# Side-chain replacements in a minibinder against DNA polymerase III subunit chi

The target is DNA polymerase III subunit chi from Gammaproteobacteria.

Target sequence: MTQIDFYTLADEQEAARLDFACRLIETIWRKGHQLYVFVDDDVAVAHLDELLWAFRADSFVPHARLDSQVQAPIHVGCDEAGGTHHDVLVNLAAQIPACFSRFERVTEIITADEQVLQNKREAWRFYRQRGYPLKHHDMRR

Starting binder sequence: QKTKYYDVDGILAILVVLPGDFFKLVLLDKETGQPIRAYAFRNGKPVTYWGNKKVSEKVMKAIKEIVKKQ

The two are predicted to dock like this:
């Protein structure tokens, strides 16, 4: 059954959320997992694609846009149907993608931004009401 | 940021040009997507790398040509 992991950050900035996501994606990939990173739209796909290359000088996170049809262990996309990966979904979008239950794990990232916080409280209720195992990782100090 | 793709002998080379005369070159097996090697260059010189899997002489020559053009 899909495991849901929520990470709560102290920062309210979306840039901090995306930096955390890039580092988490790298960590998950280094453990041998394949990932789908779901974002809101094509603009967000382009932004995250650039950020995964640039967030650290020595990062070599092997990724490609889902719509490029390039084989890679990490795909970034805004397609709710997803691709062929089923290990980890990293959800950076406002919506829960239709493909979420095909993954072994789903990651949600919360910031102190009020809109993100409210949106992800709704996501928590959605998963809880459907009986998915939930784990909360409090990253605040 | 500018990304280019090269296919050399079944190896997909992803060139990513970054600000500050800096670029990364990531090599994947085109069929499986398995990462093989990666390099970072600043001011035309290698500053870091990842991976130790073997690549053919043909692939190494193509990598050097790509790097030279930057």

Every structure and outcome here is predicted, and none comes from a measurement.

## V to I at position 26, G to T at position 33

The binder's V26, on strand 3, rests against target W53, while its loop residue G33 grazes target Q71, A72 and P73. With both replaced, the candidate is a poorer predicted binder, so the starting sequence remains the working design.

I26 adds target F60 and P62, and T33 hydrogen-bonds to target Q34, but the binder's P35 and T48 lose target P62 and D58, respectively. New contacts alone do not guarantee improvement.

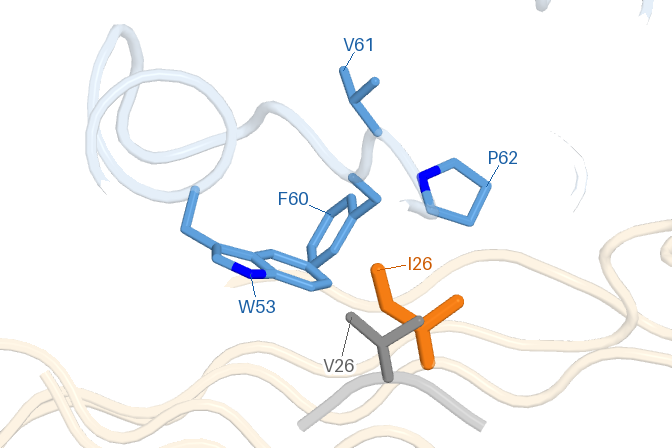
V to I at position 26, with the old side chain gray, the new one orange, and target W53, F60 and P62 blue. In every panel, a dashed line is a polar contact in that particular model; the text follows the consensus of the predictions, so the two can differ.

## K to R at position 24, L to A at position 28

On strand 3, K24 hydrogen-bonds to the target backbone at W53, R56 and S59, and L28 brushes target P62, Q71 and A72. The pair is predicted to be very harmful and is dropped.

No reliable binding arrangement emerges. Arginine's broad tip may fit poorly where lysine's compact one sits, though shortening L28 could also matter.

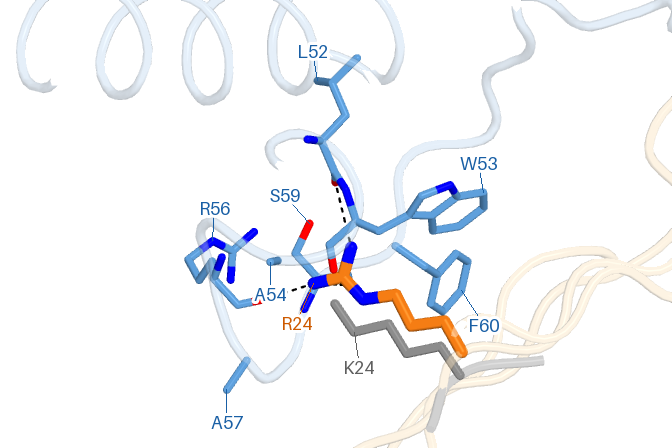
K to R at position 24, among target W53, R56, S59 and F60.

## V to M at position 26

This time V26, the neighbor of target W53, changes alone. The modelled interaction gets stronger, and M26 enters the working design.

Methionine touches target W53, F60 and P62, and the binder's K24 now also leans on W53. A flexible, unbranched chain probably settles well among these rings.

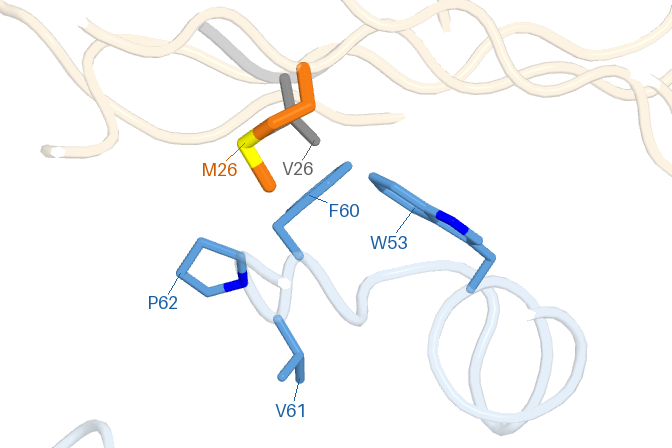
V to M at position 26, beside target W53, F60 and P62.

## F to M at position 22, P to I at position 35

The binder's F22, on strand 3, lies against target A57, and its loop residue P35 meets target P62. This candidate is a much poorer predicted binder and is set aside.

Its placement on the target is uncertain. Losing the aromatic ring, proline's restraint on the loop, or both could be responsible.

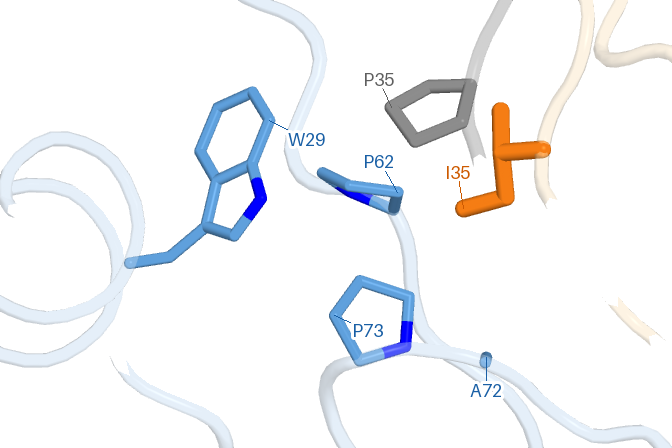
P to I at position 35, near target W29, P62, A72 and P73.

## G to K at position 33

The loop glycine makes only glancing contact with target Q71, A72 and P73. With lysine there, the modelled interaction gets far weaker, so G33 stays.

The complex no longer has a dependable geometry. Glycine may allow a backbone turn or a close approach that larger residues hinder.

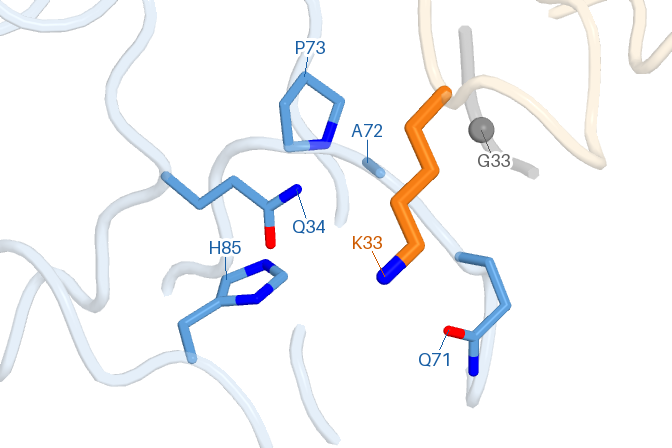
G to K at position 33, near target Q71, A72 and P73.

## L to K at position 18

L18, on strand 2, sits against target W53. The replacement is predicted to be very harmful and is discarded.

K18 only skims target E50 and A54, and the binder's F22 loses target A57. A charged side chain is probably a poor substitute for leucine as cover for tryptophan's ring.

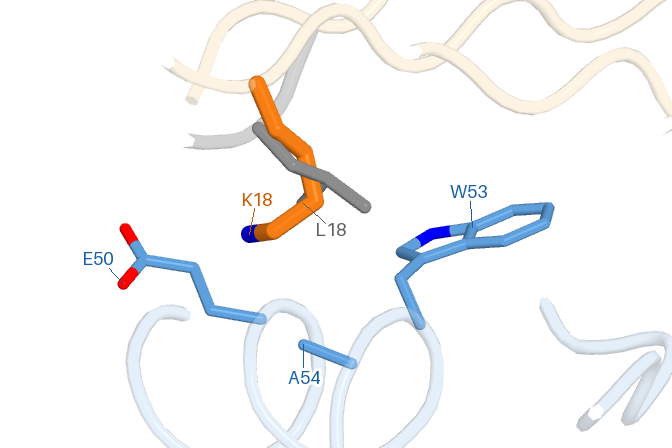
L to K at position 18, beside target E50, W53 and A54.

## Y to H at position 5, K to M at position 30

Y5, on strand 1, contacts target V70, and the binder's loop residue K30 grazes target Q71. The result is a much poorer predicted binder, and neither replacement is kept.

H5 has no lasting target contact, M30 remains peripheral, and binder K24 stops leaning on target W53. The smaller, more polar histidine is a plausible cause, but it is not tested alone.

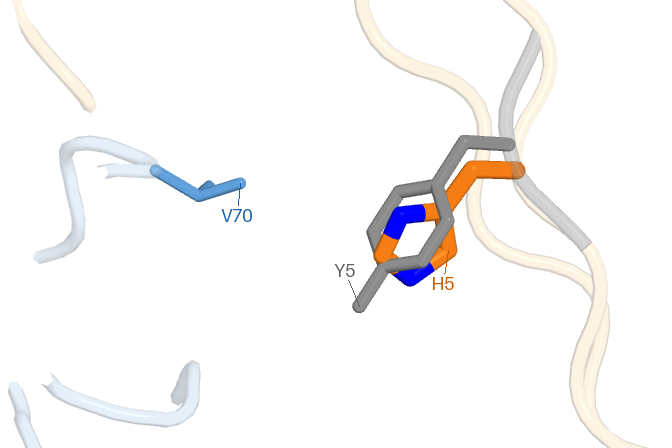
Y to H at position 5, with target V70.

## M to F at position 26

M26 nestles among target W53, F60 and P62. Phenylalanine makes the modelled interaction far weaker, and methionine is retained.

No convincing bound structure is found. Both residues are hydrophobic, so shape is the likely problem: a rigid ring cannot bend into the space as methionine can.

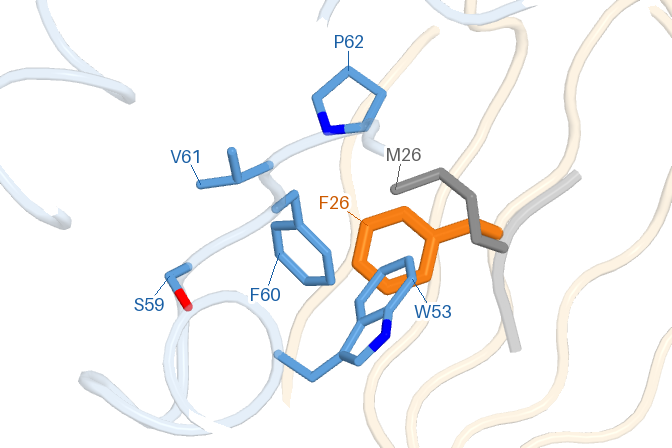
M to F at position 26, among target W53, F60, V61 and P62.

## F to Y at position 22, K to R at position 24

F22 touches target A57, while K24 hydrogen-bonds to the target backbone at W53, R56, A57 and S59. Together the replacements are predicted to be very harmful, and both are dropped.

Y22 hardly reaches A57, and R24 keeps backbone bonds only to W53 and S59. This suggests that arginine matches the site's geometry poorly, although tyrosine's added hydroxyl may contribute.

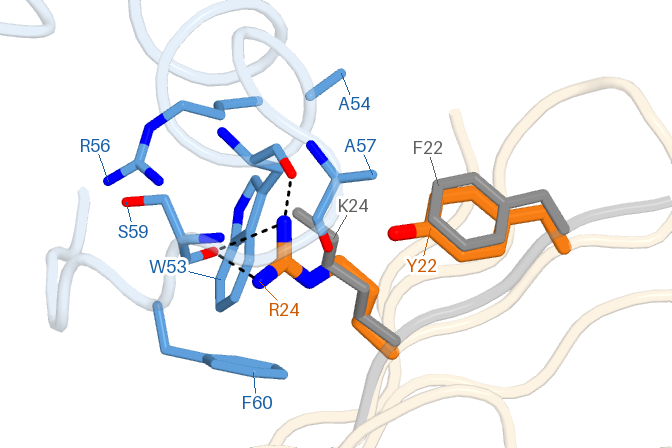
F to Y at position 22 and K to R at position 24, with target W53, R56, A57 and S59.

## Q to M at position 1, L to V at position 25

The binder's terminal Q1 rests on target E50, and L25, on strand 3, has no steady partner on the target. This candidate is a better predicted binder and becomes the working design.

M1 spreads across target D49, E50 and W53, and binder W50 gains target W29. V25 remains out of contact. Extra nonpolar cover for W53 may explain the gain, but an indirect effect of valine is possible.

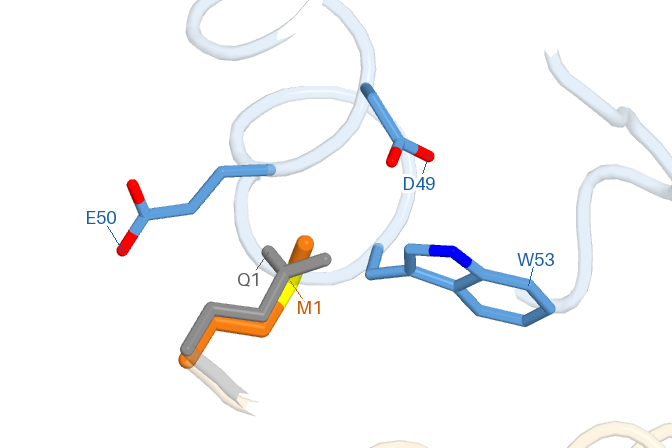
Q to M at position 1, beside target D49, E50 and W53.

## T to K at position 3, T to F at position 48

T3, on strand 1, makes no persistent target contact, whereas T48, on strand 5, touches target F60. The pair is predicted to be helpful, and both are carried forward.

K3 forms a salt bridge with target D49, and F48 lies across target A57, D58 and F60. Charge pairing and broader coverage of the target loop could each contribute.

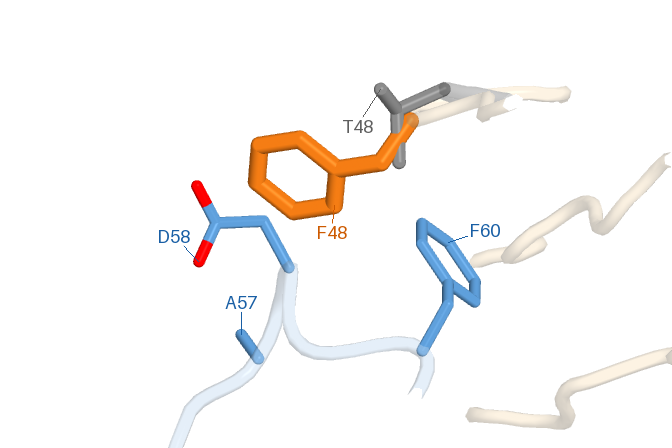
T to F at position 48, with target A57, D58 and F60.

## G to K at position 33, A to I at position 38

G33 skims target Q71, A72 and P73, and A38, on strand 4, sits against target F60. The modelled interaction gets much weaker, leaving the working design unchanged.

The binder shifts. K33 forms a backbone-to-backbone hydrogen bond with target Q71, and I38 touches target F60 and P62. Meanwhile, binder L12 loses target V70, and K24 loses bonds to the target's A57 backbone and S59 side chain. Added bulk may push the binder out of register.

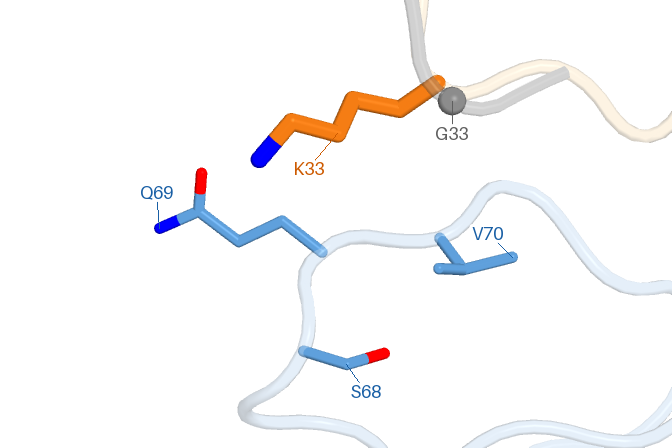
G to K at position 33, with the old binder laid onto the new pose near target S68, Q69 and V70.

## K to I at position 3, E to V at position 31

K3 pairs with target D49, and the binder's loop residue E31 brushes target Q71. Replacing them gives a poorer predicted binder, which is not adopted.

I3 trades the salt bridge for contact with target W53, while V31 stays marginal. Binder Y5 gains target V70, but M1 loses target D49 and W53. The charge pair probably matters, though its effect is not isolated.

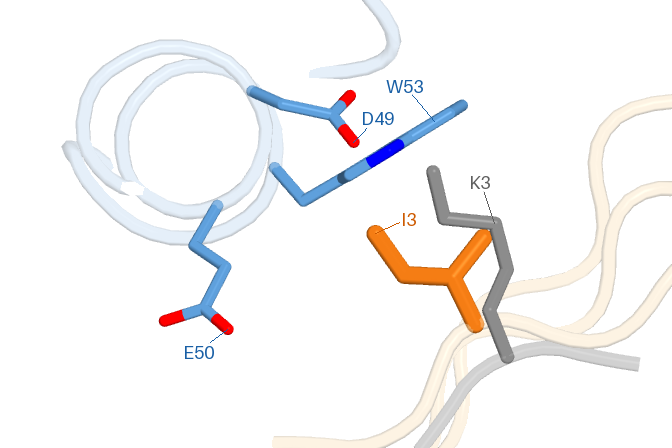
K to I at position 3, near target D49, E50 and W53.

## Y to V at position 39

Y39, on strand 4, only grazes target F60. The replacement is predicted to be harmless but brings no clear gain, so tyrosine stays.

Valine's contact is equally faint. Side chains alternate sides along a strand, so this one probably points away from the interface.

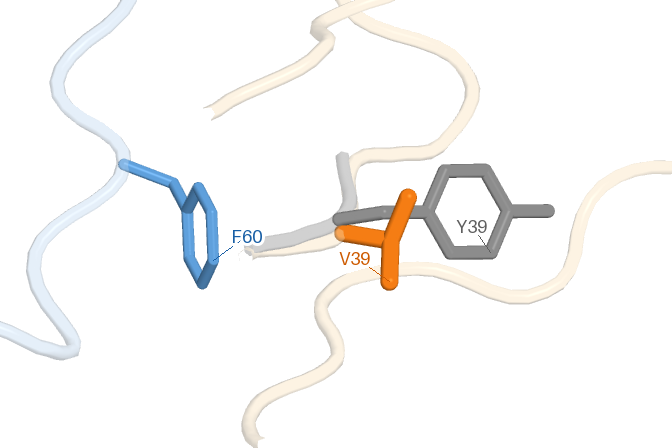
Y to V at position 39, with target F60.

## G to K at position 33, F to T at position 48

G33 lies lightly against target Q71, A72 and P73, and F48 covers target A57, D58 and F60. The combination is predicted to be very harmful and is discarded.

The binder shifts as K33 again bonds to the backbone of target Q71, and T48 merely brushes target D58. Lysine at position 33 is already very harmful alone in the predictions, so threonine's share is unclear.

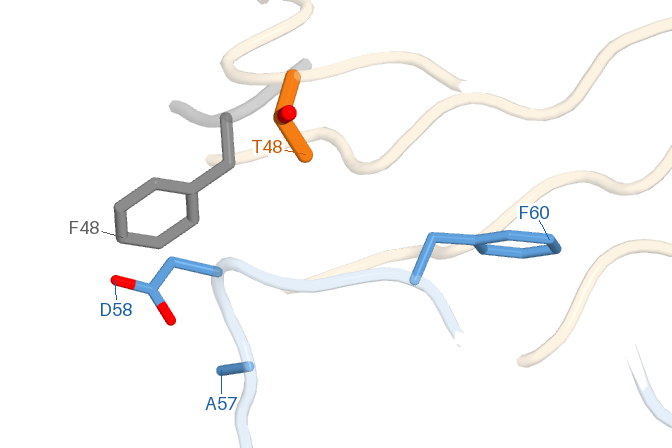
F to T at position 48, near target A57, D58 and F60.

## F to I at position 48

Here only F48 changes, removing the ring that lies over target A57, D58 and F60. The modelled interaction gets weaker, and phenylalanine is kept.

Isoleucine touches the same residues, so the contacts do not explain the difference. A flat ring may simply cover them more snugly.

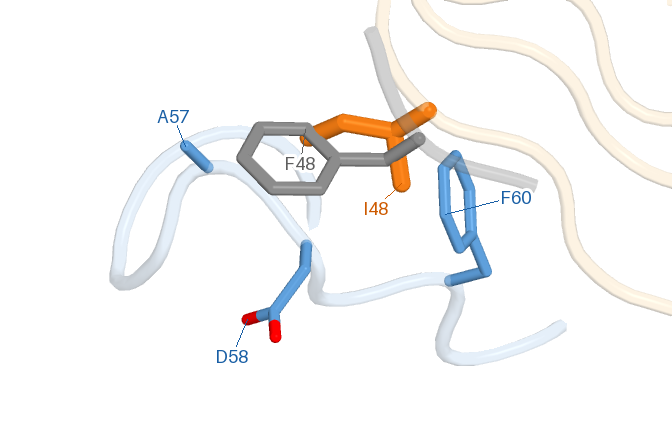
F to I at position 48, beside target A57, D58 and F60.

## K to S at position 24

K24 bonds to the target backbone at W53, R56, A57 and S59, and lies against target W53 and F60. Serine yields a far poorer predicted binder, so lysine remains.

The candidate cannot be placed reliably. Serine is probably too short to reach the backbone oxygens, and it lacks the positive charge that suits them.

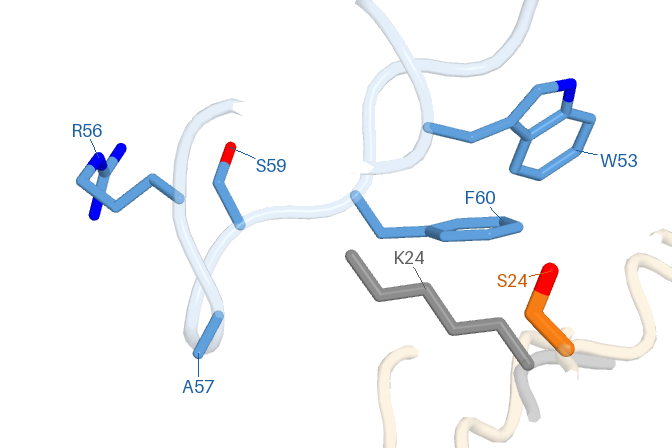
K to S at position 24, among target W53, R56, A57, S59 and F60.

## The final design and what this target favors

The best design overall is: MKKKYYDVDGILAILVVLPGDFFKVMLLDKETGQPIRAYAFRNGKPVFYWGNKKVSEKVMKAIKEIVKKQ

It carries Q to M at position 1, T to K at position 3, L to V at position 25, V to M at position 26 and T to F at position 48. It is a far better predicted binder than the start, with a confidently modelled interface.

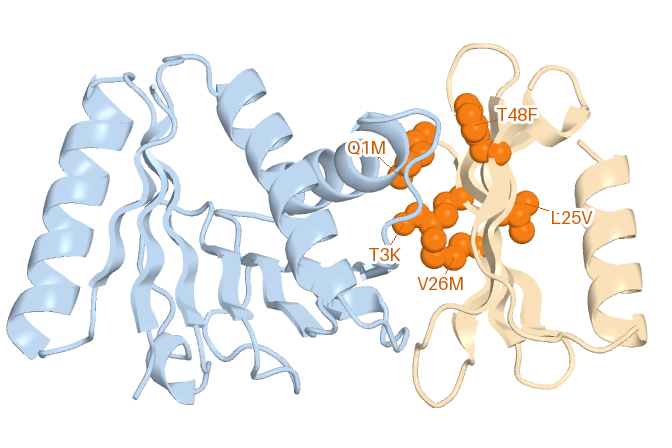
The final complex, with the target pale blue, the binder pale orange and side chains that differ from the start as orange spheres.

The predictions favor a largely nonpolar sheet over target W53 and F60. The binder's M1, I14, V16 and L18 surround W53, its A38, A40, F48 and W50 cover F60, and a flexible methionine at position 26 spans both. At the edges, binder L12, F22 and P35 meet target V70, A57 and P62, respectively. The favored polar partners are lysine at position 24, for the target backbone, and probably lysine at position 3, for target D49.

They argue against serine at binder position 24, phenylalanine at 26, lysine at 18 or 33, and giving up the ring at 48. Arginine at 24 and isoleucine at 38 also look risky, though each is tested only alongside another replacement.